A tyrosine on one of the target's helices stood at the heart of this binding site, with several hydrophobic side chains of the binder gathered around it. The target was a PilT protein domain protein from Methanomicrobiales, and the starting design was a minibinder of 66 residues. Every structure and outcome described here was predicted by computation, and none was measured.

Target sequence: MNIADLEEGTVFLDTNILLYAYTTTRFSLSCERLLEKIQAGDITGYINATVLDEFFHKALLTELYTEKHLSPREAIAYIKKYPEILLDLNTPYVMAREILEEYNLTVLETSNLPGDALLISQRYGLLFSDALHAASARNHHIDYFATNDRDFDRVDFLTLARPSAEPIS

Starting binder sequence: MEEIEVKAELRRDKNGKKVAVLTGKKGDREETLIFPVPESFPLEFLKKDPEFLVWLMKDLFKPVLQ

In silico complex, binder last:
């Protein structure tokens, strides 16, 4: 189904939904509107810590690319040599704190899910982090799984909600 | 063969902010990603790491069932 059609219930957000909400793509507006419905309390939204980790990682590497002209490999080496640079990279931290605090999202515990995630990974051909997201949605009986990643199409216990495309203004 | 090819350019948005505009092509599919960059950000750097630009755009090109 289309995430624009969600008006109530529970939804787990895959990382790409947050990435689209924080950038400009043809999927961005539908993801922003979903976050607004969650913030308003019309829909109950969920992530796990691994979603936030994946979002923050991409945001951090993008910031080092744009502000310091560092490739991903150079960025990792630079942080290891000069860890205090993280004090100066405010935007990734501001975005991550907004996700944690401003949209009424619940961060699910995953400490008891790695075994289920390994089974899901093997059965459905998912990398571990994707399998952990699927396990999180199943374990917590979440109605919808919001993602643009079609690798989840093969996961028969998920009800997918996909972002809609709109022209970039 | 389904390689993502990325073309990058610098533009200014409606508010006058400098932005990078990435256009990715995978077969007949085309997607656009726009993000802000500093005023000092050089065009040459957009071409330095094409694999990173692909990594930024890959989620826009989810597999489509044939």
């Amino acid at each position: 189904m289309n995430i624009a059609d969600l008006e109530e219930g529970t939804v787990f957000l895959d990382t790409n939904i947050l990435l689209y909400a924080y950038t400009t793509t043809r999927f961005s507006l539908s993801c922003e509107r979903l976050l607004e419905k969650i913030q308003a309390g019309d829909i109950t939204g969920y992530i796990n810590a691994t979603v936030l980790d994946e979002f923050f990682h991409k945001a951090l590497l993008t910031e080092l690319y744009t502000e310091k002209h560092l490739s991903p490999r150079e960025a990792i080496a630079y942080i290891k040599k000069y860890p205090e640079i993280l004090l100066d990279l405010n935007t990734p931290y501001v975005m991550a704190r907004e996700i944690l605090e401003e949209y009424n999202l619940t961060v699910l515990e995953t400490s008891n899910l790695p075994g289920d995630a390994l089974l899901i990974s093997q059965r459905y051909g998912l990398l571990f982090s994707d399998a952990l997201h699927a396990a999180s949605a199943r374990n917590h009986h979440i109605d919808y799984f919001a993602t643009n990643d079609r690798d989840f199409d093969r996961v028969d216990f998920l009800t997918l909600a996909r972002p809609s495309a709109e022209p970039i203004s | 063969m389904e390689e993502i090819e990325v073309k990058a350019e610098l533009r200014r948005d409606k508010n006058g902010k400098k932005v990078a505009v990435l256009t990715g092509k995978k077969g007949d599919r085309e997607e656009t990603l726009i993000f802000p960059v500093p005023e000092s950000f050089p065009l040459e750097f957009l071409k330095k790491d094409p694999e990173f630009l692909v990594w930024l755009m890959k989620d826009l090109f989810k597999p489509v069932l044939q």

That tyrosine was the target's Tyr65, approached by both binder helices. The binder's third strand ran alongside the target loop from Thr23 to Arg26, and its tail reached the target's Asp149 and Arg150. Each mutant was made from the incumbent, the best design so far, and compared with it.

The first mutant carried V64Y in the binder's tail, where valine only grazed the target's Arg150. The predicted effect was strongly positive, and this mutant became the incumbent. The tyrosine formed a hydrogen bond to the target's Arg26, while binder Lys62 gained a backbone hydrogen bond with target Arg150 and binder Glu31 shifted its packing from target Arg26 to Phe27. The longer, hydroxyl-tipped side chain probably anchored the tail by reaching a partner unavailable to valine.

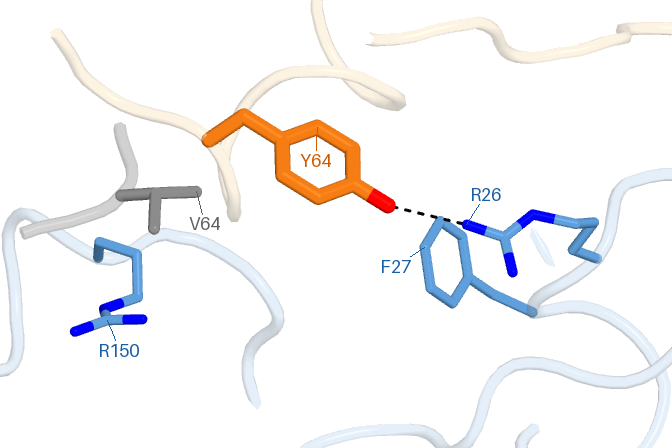
V64Y is shown with the old side chain in gray, the new one in orange, and the target's Arg26, Phe27 and Arg150 in blue. In every panel, a dashed line is a polar contact in that particular model; the text goes by what most predictions agree on, which may be fewer bonds.

D49G removed an aspartate between the binder's helices that had brushed the target's Tyr65, Ser71 and Pro72. The predicted effect was neutral, so the incumbent stayed. Glycine made no lasting contact, and the small gain and loss elsewhere may have balanced out.

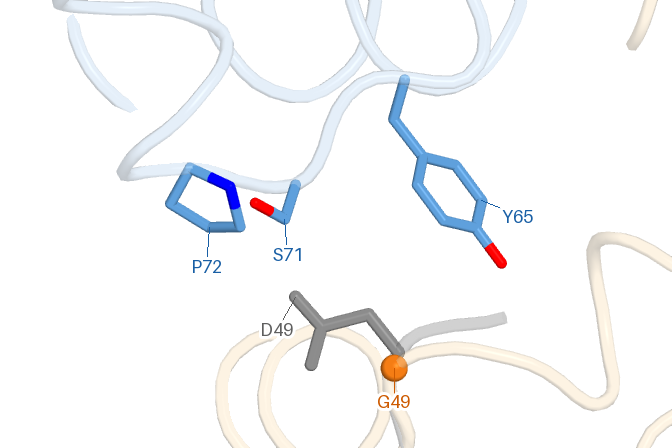
D49G is shown beside the target's Tyr65, Ser71 and Pro72.

K62E reversed a charge at the end of the binder's second helix, where lysine formed a salt bridge with the target's Asp149 and a backbone hydrogen bond with its Arg150. This had a negative predicted effect. Glutamate paired with Arg150 instead, but the backbone bond disappeared, as did the bond from binder Tyr64 to target Arg26. The new salt bridge apparently could not make up for a disturbed tail.

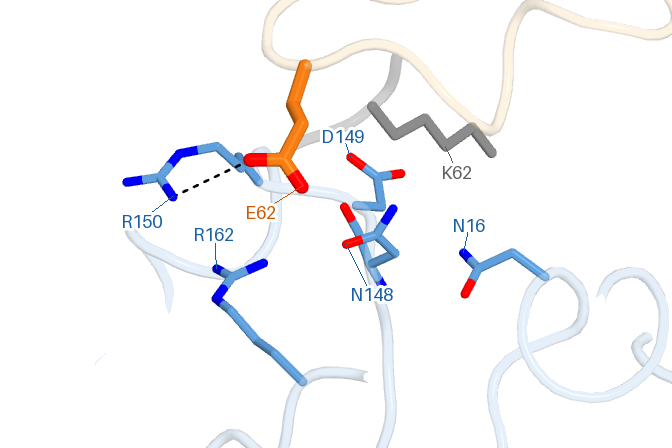
K62E appears with the target's Asn148, Asp149 and Arg150.

In the binder's third strand, L33Q replaced a leucine that rested against the target's Thr23. The predicted effect was neutral, and leucine was kept. Glutamine hydrogen-bonded to Thr23 and also touched target Thr25. A polar group must give up water to form such a bond, which may explain why the added contacts brought no net benefit.

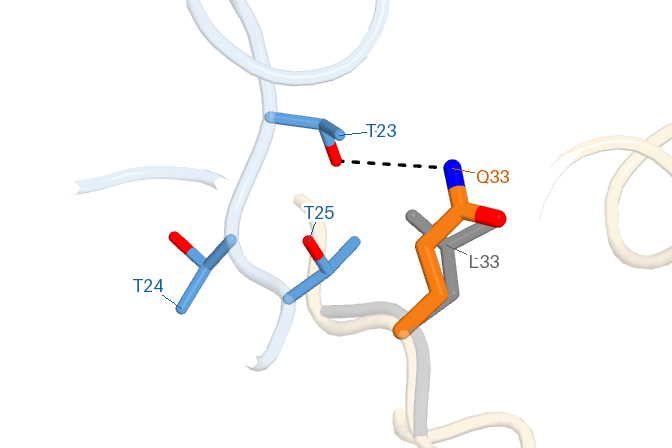
L33Q is drawn with the target's Thr23, Thr24 and Thr25.

I34R/F45M/F52R/L56Y altered that strand and both helices. Binder Ile34 had paired its backbone with target Thr24, Phe45 had met target Tyr65 and His69, Phe52 had nestled among target Leu61, Tyr65 and Pro72, and Leu56 had touched target Lys58. The predicted effect was strongly negative, and no reliable bound arrangement emerged. Placing a charged arginine in the largely nonpolar surroundings of binder position 52 was a plausible cause, though no replacement was tested alone.

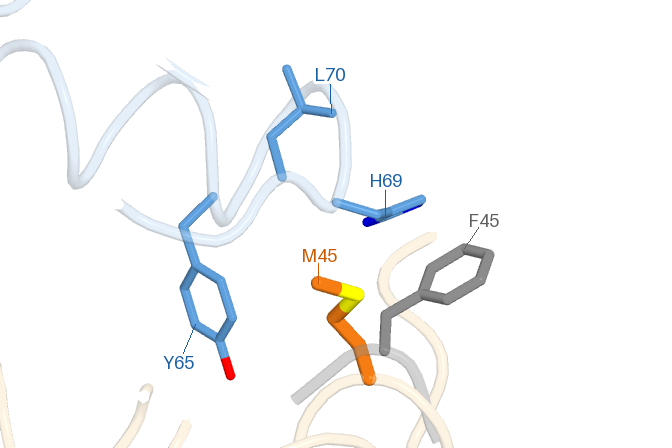
F45M is shown near the target's Tyr65, His69 and Leu70.

The next mutant combined E31D/P38K/L46V/F52M. Binder Glu31 had formed a salt bridge with target Arg26 and leaned on target Phe27, and the loop residue Pro38 had lain against target Thr66 and Glu67. In the binder's helices, Leu46 and Phe52 had both touched target Tyr65. The combination had a strongly negative predicted effect, and the binder could not be placed with confidence. Poorer packing around Tyr65 may have contributed, but the individual effects could not be separated.

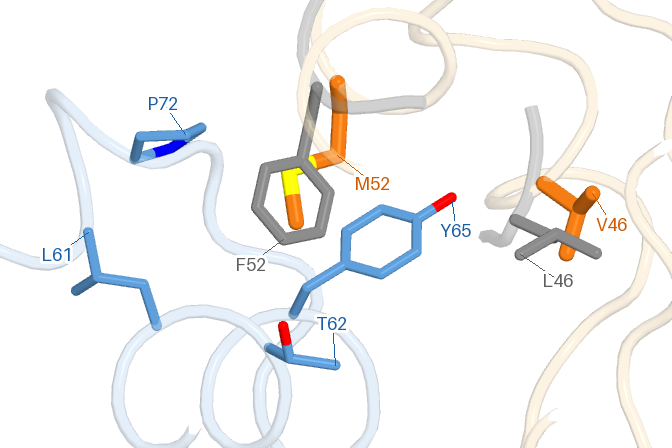
F52M and L46V appear with the target's Leu61, Thr62, Tyr65 and Pro72.

I34Y exchanged the strand isoleucine that lay against the target's Thr24 and paired with its backbone. The predicted effect was strongly negative. Tyrosine preserved those interactions and reached target Ile168, which binder Thr32 no longer touched. This modest rearrangement did not explain so large a decline.

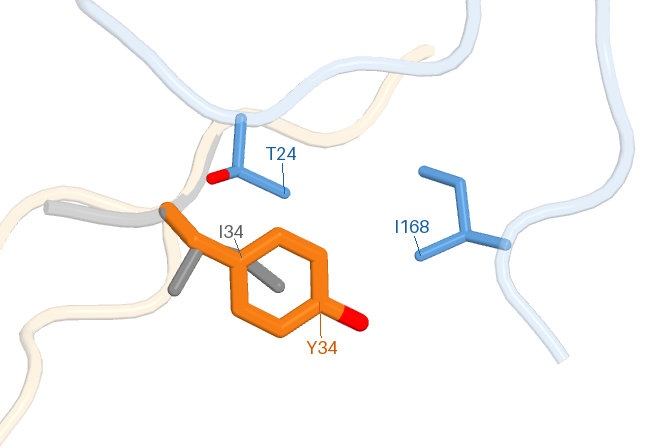
I34Y is drawn beside the target's Thr24 and Ile168.

E31D, now alone, shortened the strand glutamate that engaged the target's Arg26 and Phe27. Its predicted effect was negative. Aspartate kept the salt bridge but no longer touched Phe27, and binder Leu60 lost contact with target Tyr20. Charge alone seemed insufficient without the reach of glutamate.

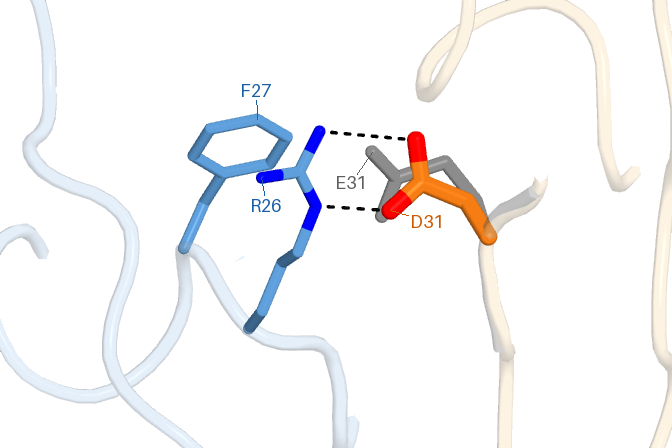
E31D is shown with the target's Arg26 and Phe27.

E31P put proline in place of the same glutamate, the partner of target Arg26 and Phe27. Here the predicted effect was strongly negative, with no dependable model of the complex. Proline lacks both the charge and a backbone amide hydrogen, so it probably removed the salt bridge and may also have distorted the strand.

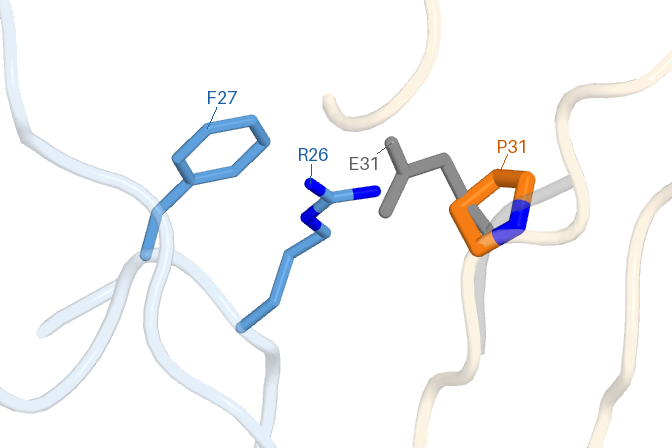
E31P is shown with the target's Arg26 and Phe27.

K62Q substituted an uncharged amide for the binder lysine that engaged the target's Asp149 and Arg150. The predicted effect was negative. Glutamine still lay against Asp149, but without the salt bridge or the backbone bond to Arg150. Together with K62E, this suggested that a positive charge helped to seat the end of the helix.

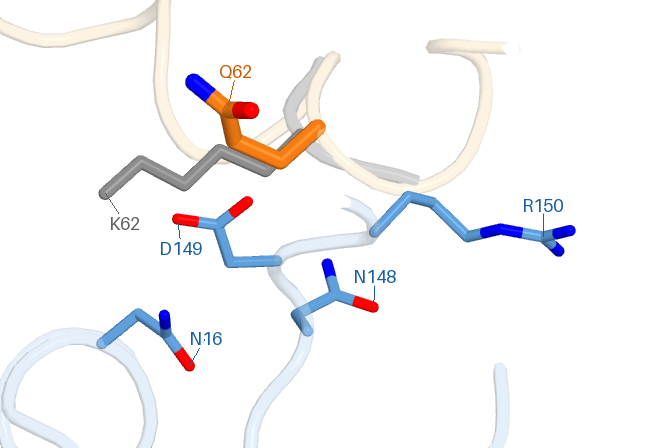
K62Q appears near the target's Asn148, Asp149 and Arg150.

In the binder's first helix, F45V replaced a phenylalanine that touched the target's His69 and hydrogen-bonded through its backbone to target Tyr65. The predicted effect was positive, and the replacement joined V64Y in the incumbent. Valine retained those interactions and also packed against Tyr65, although binder Pro38 lost contact with target Glu67. The compact side chain may have let the helix settle more comfortably against the tyrosine.

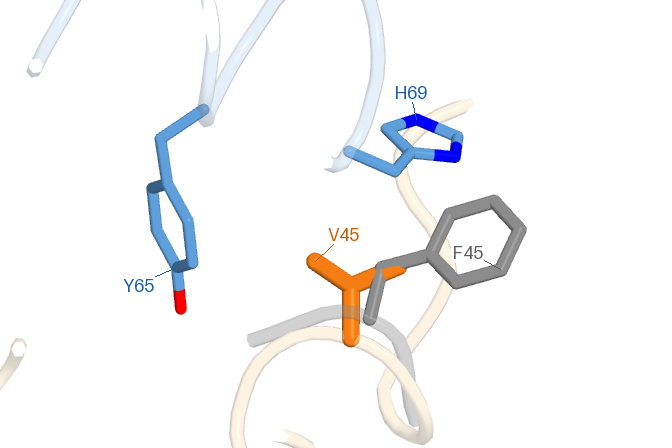
F45V is drawn with the target's Tyr65 and His69.

E31M swapped the strand glutamate, still engaged with target Arg26 and Phe27, for an uncharged side chain of similar length. A strongly negative predicted effect followed. Methionine lay against target Thr25 and Phe27 but could form no salt bridge, and the binder's first helix lost hydrogen bonds to target Tyr65 and His69. Aspartate had offered charge without reach, and methionine reach without charge, so the position appeared to need both.

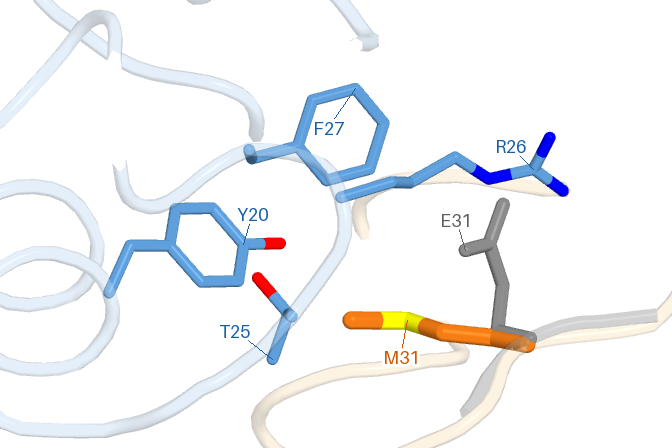
E31M appears among the target's Tyr20, Thr25, Arg26 and Phe27.

F35I/L53K/L60I/K62D changed the third strand and second helix. Binder Phe35 had touched target Thr66, Leu53 had met target Tyr65, Leu60 had sat among target Tyr20, Thr25 and Phe27, and Lys62 had engaged target Asp149 and Arg150. The predicted effect was negative. On the binder, Ile35 made only glancing contact, Lys53 and Asp62 found no stable partner, and Ile60 kept only target Thr25. Thinner hydrophobic packing and the lost salt bridge could each have contributed.

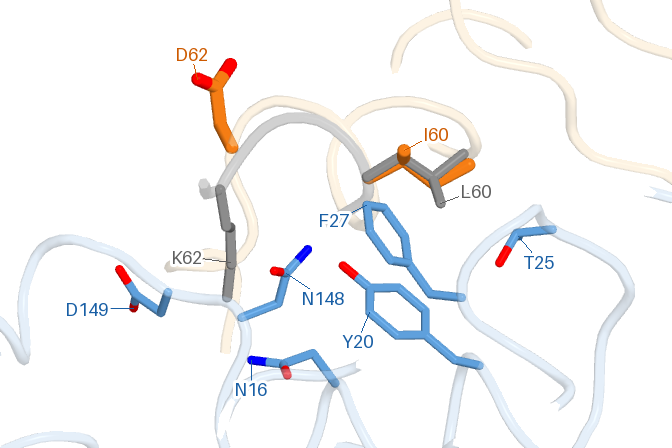
L60I and K62D are shown with the target's Tyr20, Thr25, Phe27 and Asp149.

K26R/R29A/F41L/W55F spanned strand, loop and helix. The binder's own Lys26 and Arg29 had made no lasting target contact. Its loop residue Phe41 had touched target Tyr65, Thr66 and His69, and its helical Trp55 had lain over target His57, Lys58 and Leu61. The predicted effect was positive, and all four replacements entered the incumbent. Leu41 kept only target Thr66, while Phe55 kept its packing and backbone hydrogen bond with target Lys58. Nearby, binder Val37 and Pro38 regained contact with target Thr66 and Glu67, respectively, and the backbone of binder Leu46 bonded to target Tyr65. Smaller side chains may have allowed a closer fit, but no single replacement could be credited.

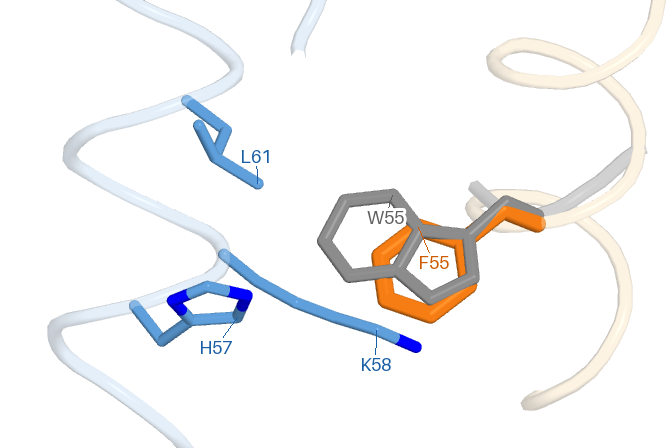
W55F is drawn beside the target's His57, Lys58 and Leu61.

P42E/D49G/L53T/P63G fell mostly in loops. Binder Pro42 and Leu53 had only skimmed target His69 and Tyr65, respectively. Binder Asp49 by now lay against target Tyr65 and Ser71, with a backbone bond to the tyrosine, and binder Pro63 engaged target Asn148 and Arg150. The predicted effect proved strongly negative, leaving the binder's placement uncertain. Removing two prolines and adding two glycines may have made the loops too flexible.

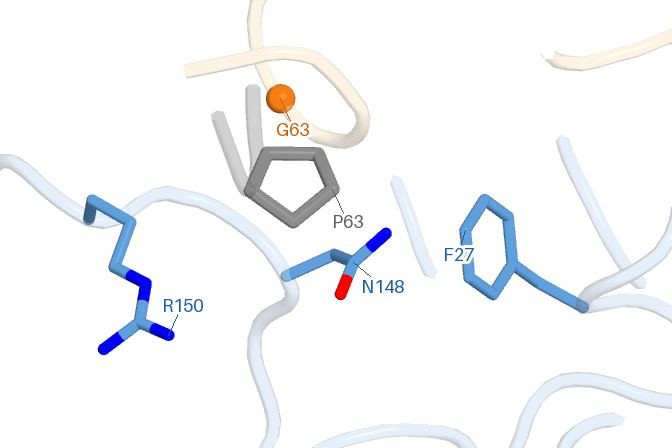
P63G is shown with the mutant laid onto the earlier design's pose, near the target's Phe27, Asn148 and Arg150.

F35Y added a hydroxyl to the strand phenylalanine, which now rested on the target's Thr62. The predicted effect was neutral, and the incumbent was retained. Tyrosine made the same contact, suggesting that the ring did the work and the hydroxyl was merely tolerated.

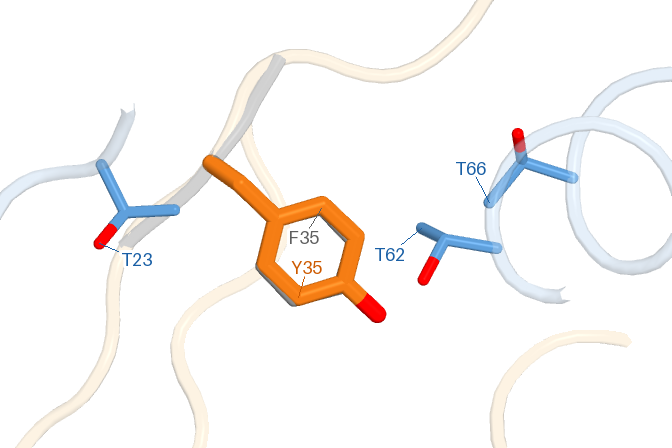
F35Y appears with the target's Thr23, Thr62 and Thr66.

The best design overall therefore carried K26R/R29A/F41L/F45V/W55F/V64Y. Relative to the start, the combined predicted effect was strongly positive, and the interface was modelled with confidence.

Final binder sequence: MEEIEVKAELRRDKNGKKVAVLTGKRGDAEETLIFPVPESLPLEVLKKDPEFLVFLMKDLFKPYLQ

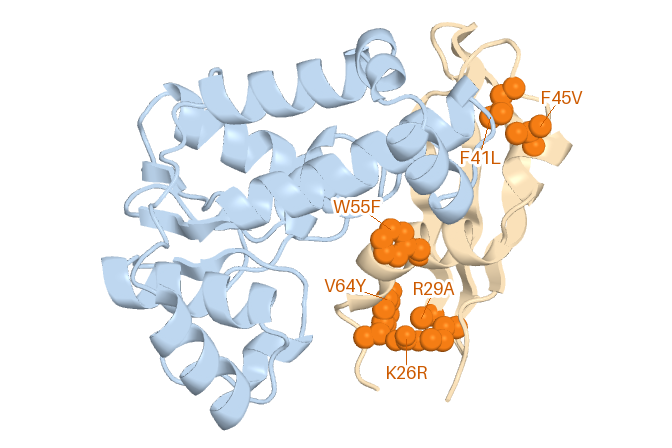
The whole final complex is shown with the target in pale blue, the binder in pale orange, and the side chains that differ from the start as orange spheres.

Along the target's Thr23 to Phe27, the predictions favored a binder strand with glutamate at position 31, providing both charge and reach, and isoleucine at 34, paired through its backbone with target Thr24. Around target Tyr65, they favored backbone hydrogen bonds from the binder's first helix and the following loop, with a compact valine at 45. The best design also kept Phe52 against that tyrosine and used leucine at 41 and phenylalanine at 55, although these positions were tested only in combinations. Toward the tail, it kept binder Asp59 paired with target Lys58, and binder Leu60 against target Tyr20 and Phe27. There the predictions favored lysine at 62, beside target Asp149, and above all tyrosine at 64, within reach of target Arg26.

The predictions disfavored shortening or neutralizing binder Glu31, placing tyrosine at 34, and removing the positive charge at 62. Combinations that replaced binder Phe52 or the loop prolines also fared poorly. Extra polar groups at binder positions 33 and 35 brought no predicted gain, so a new contact was not in itself a reason to expect tighter binding.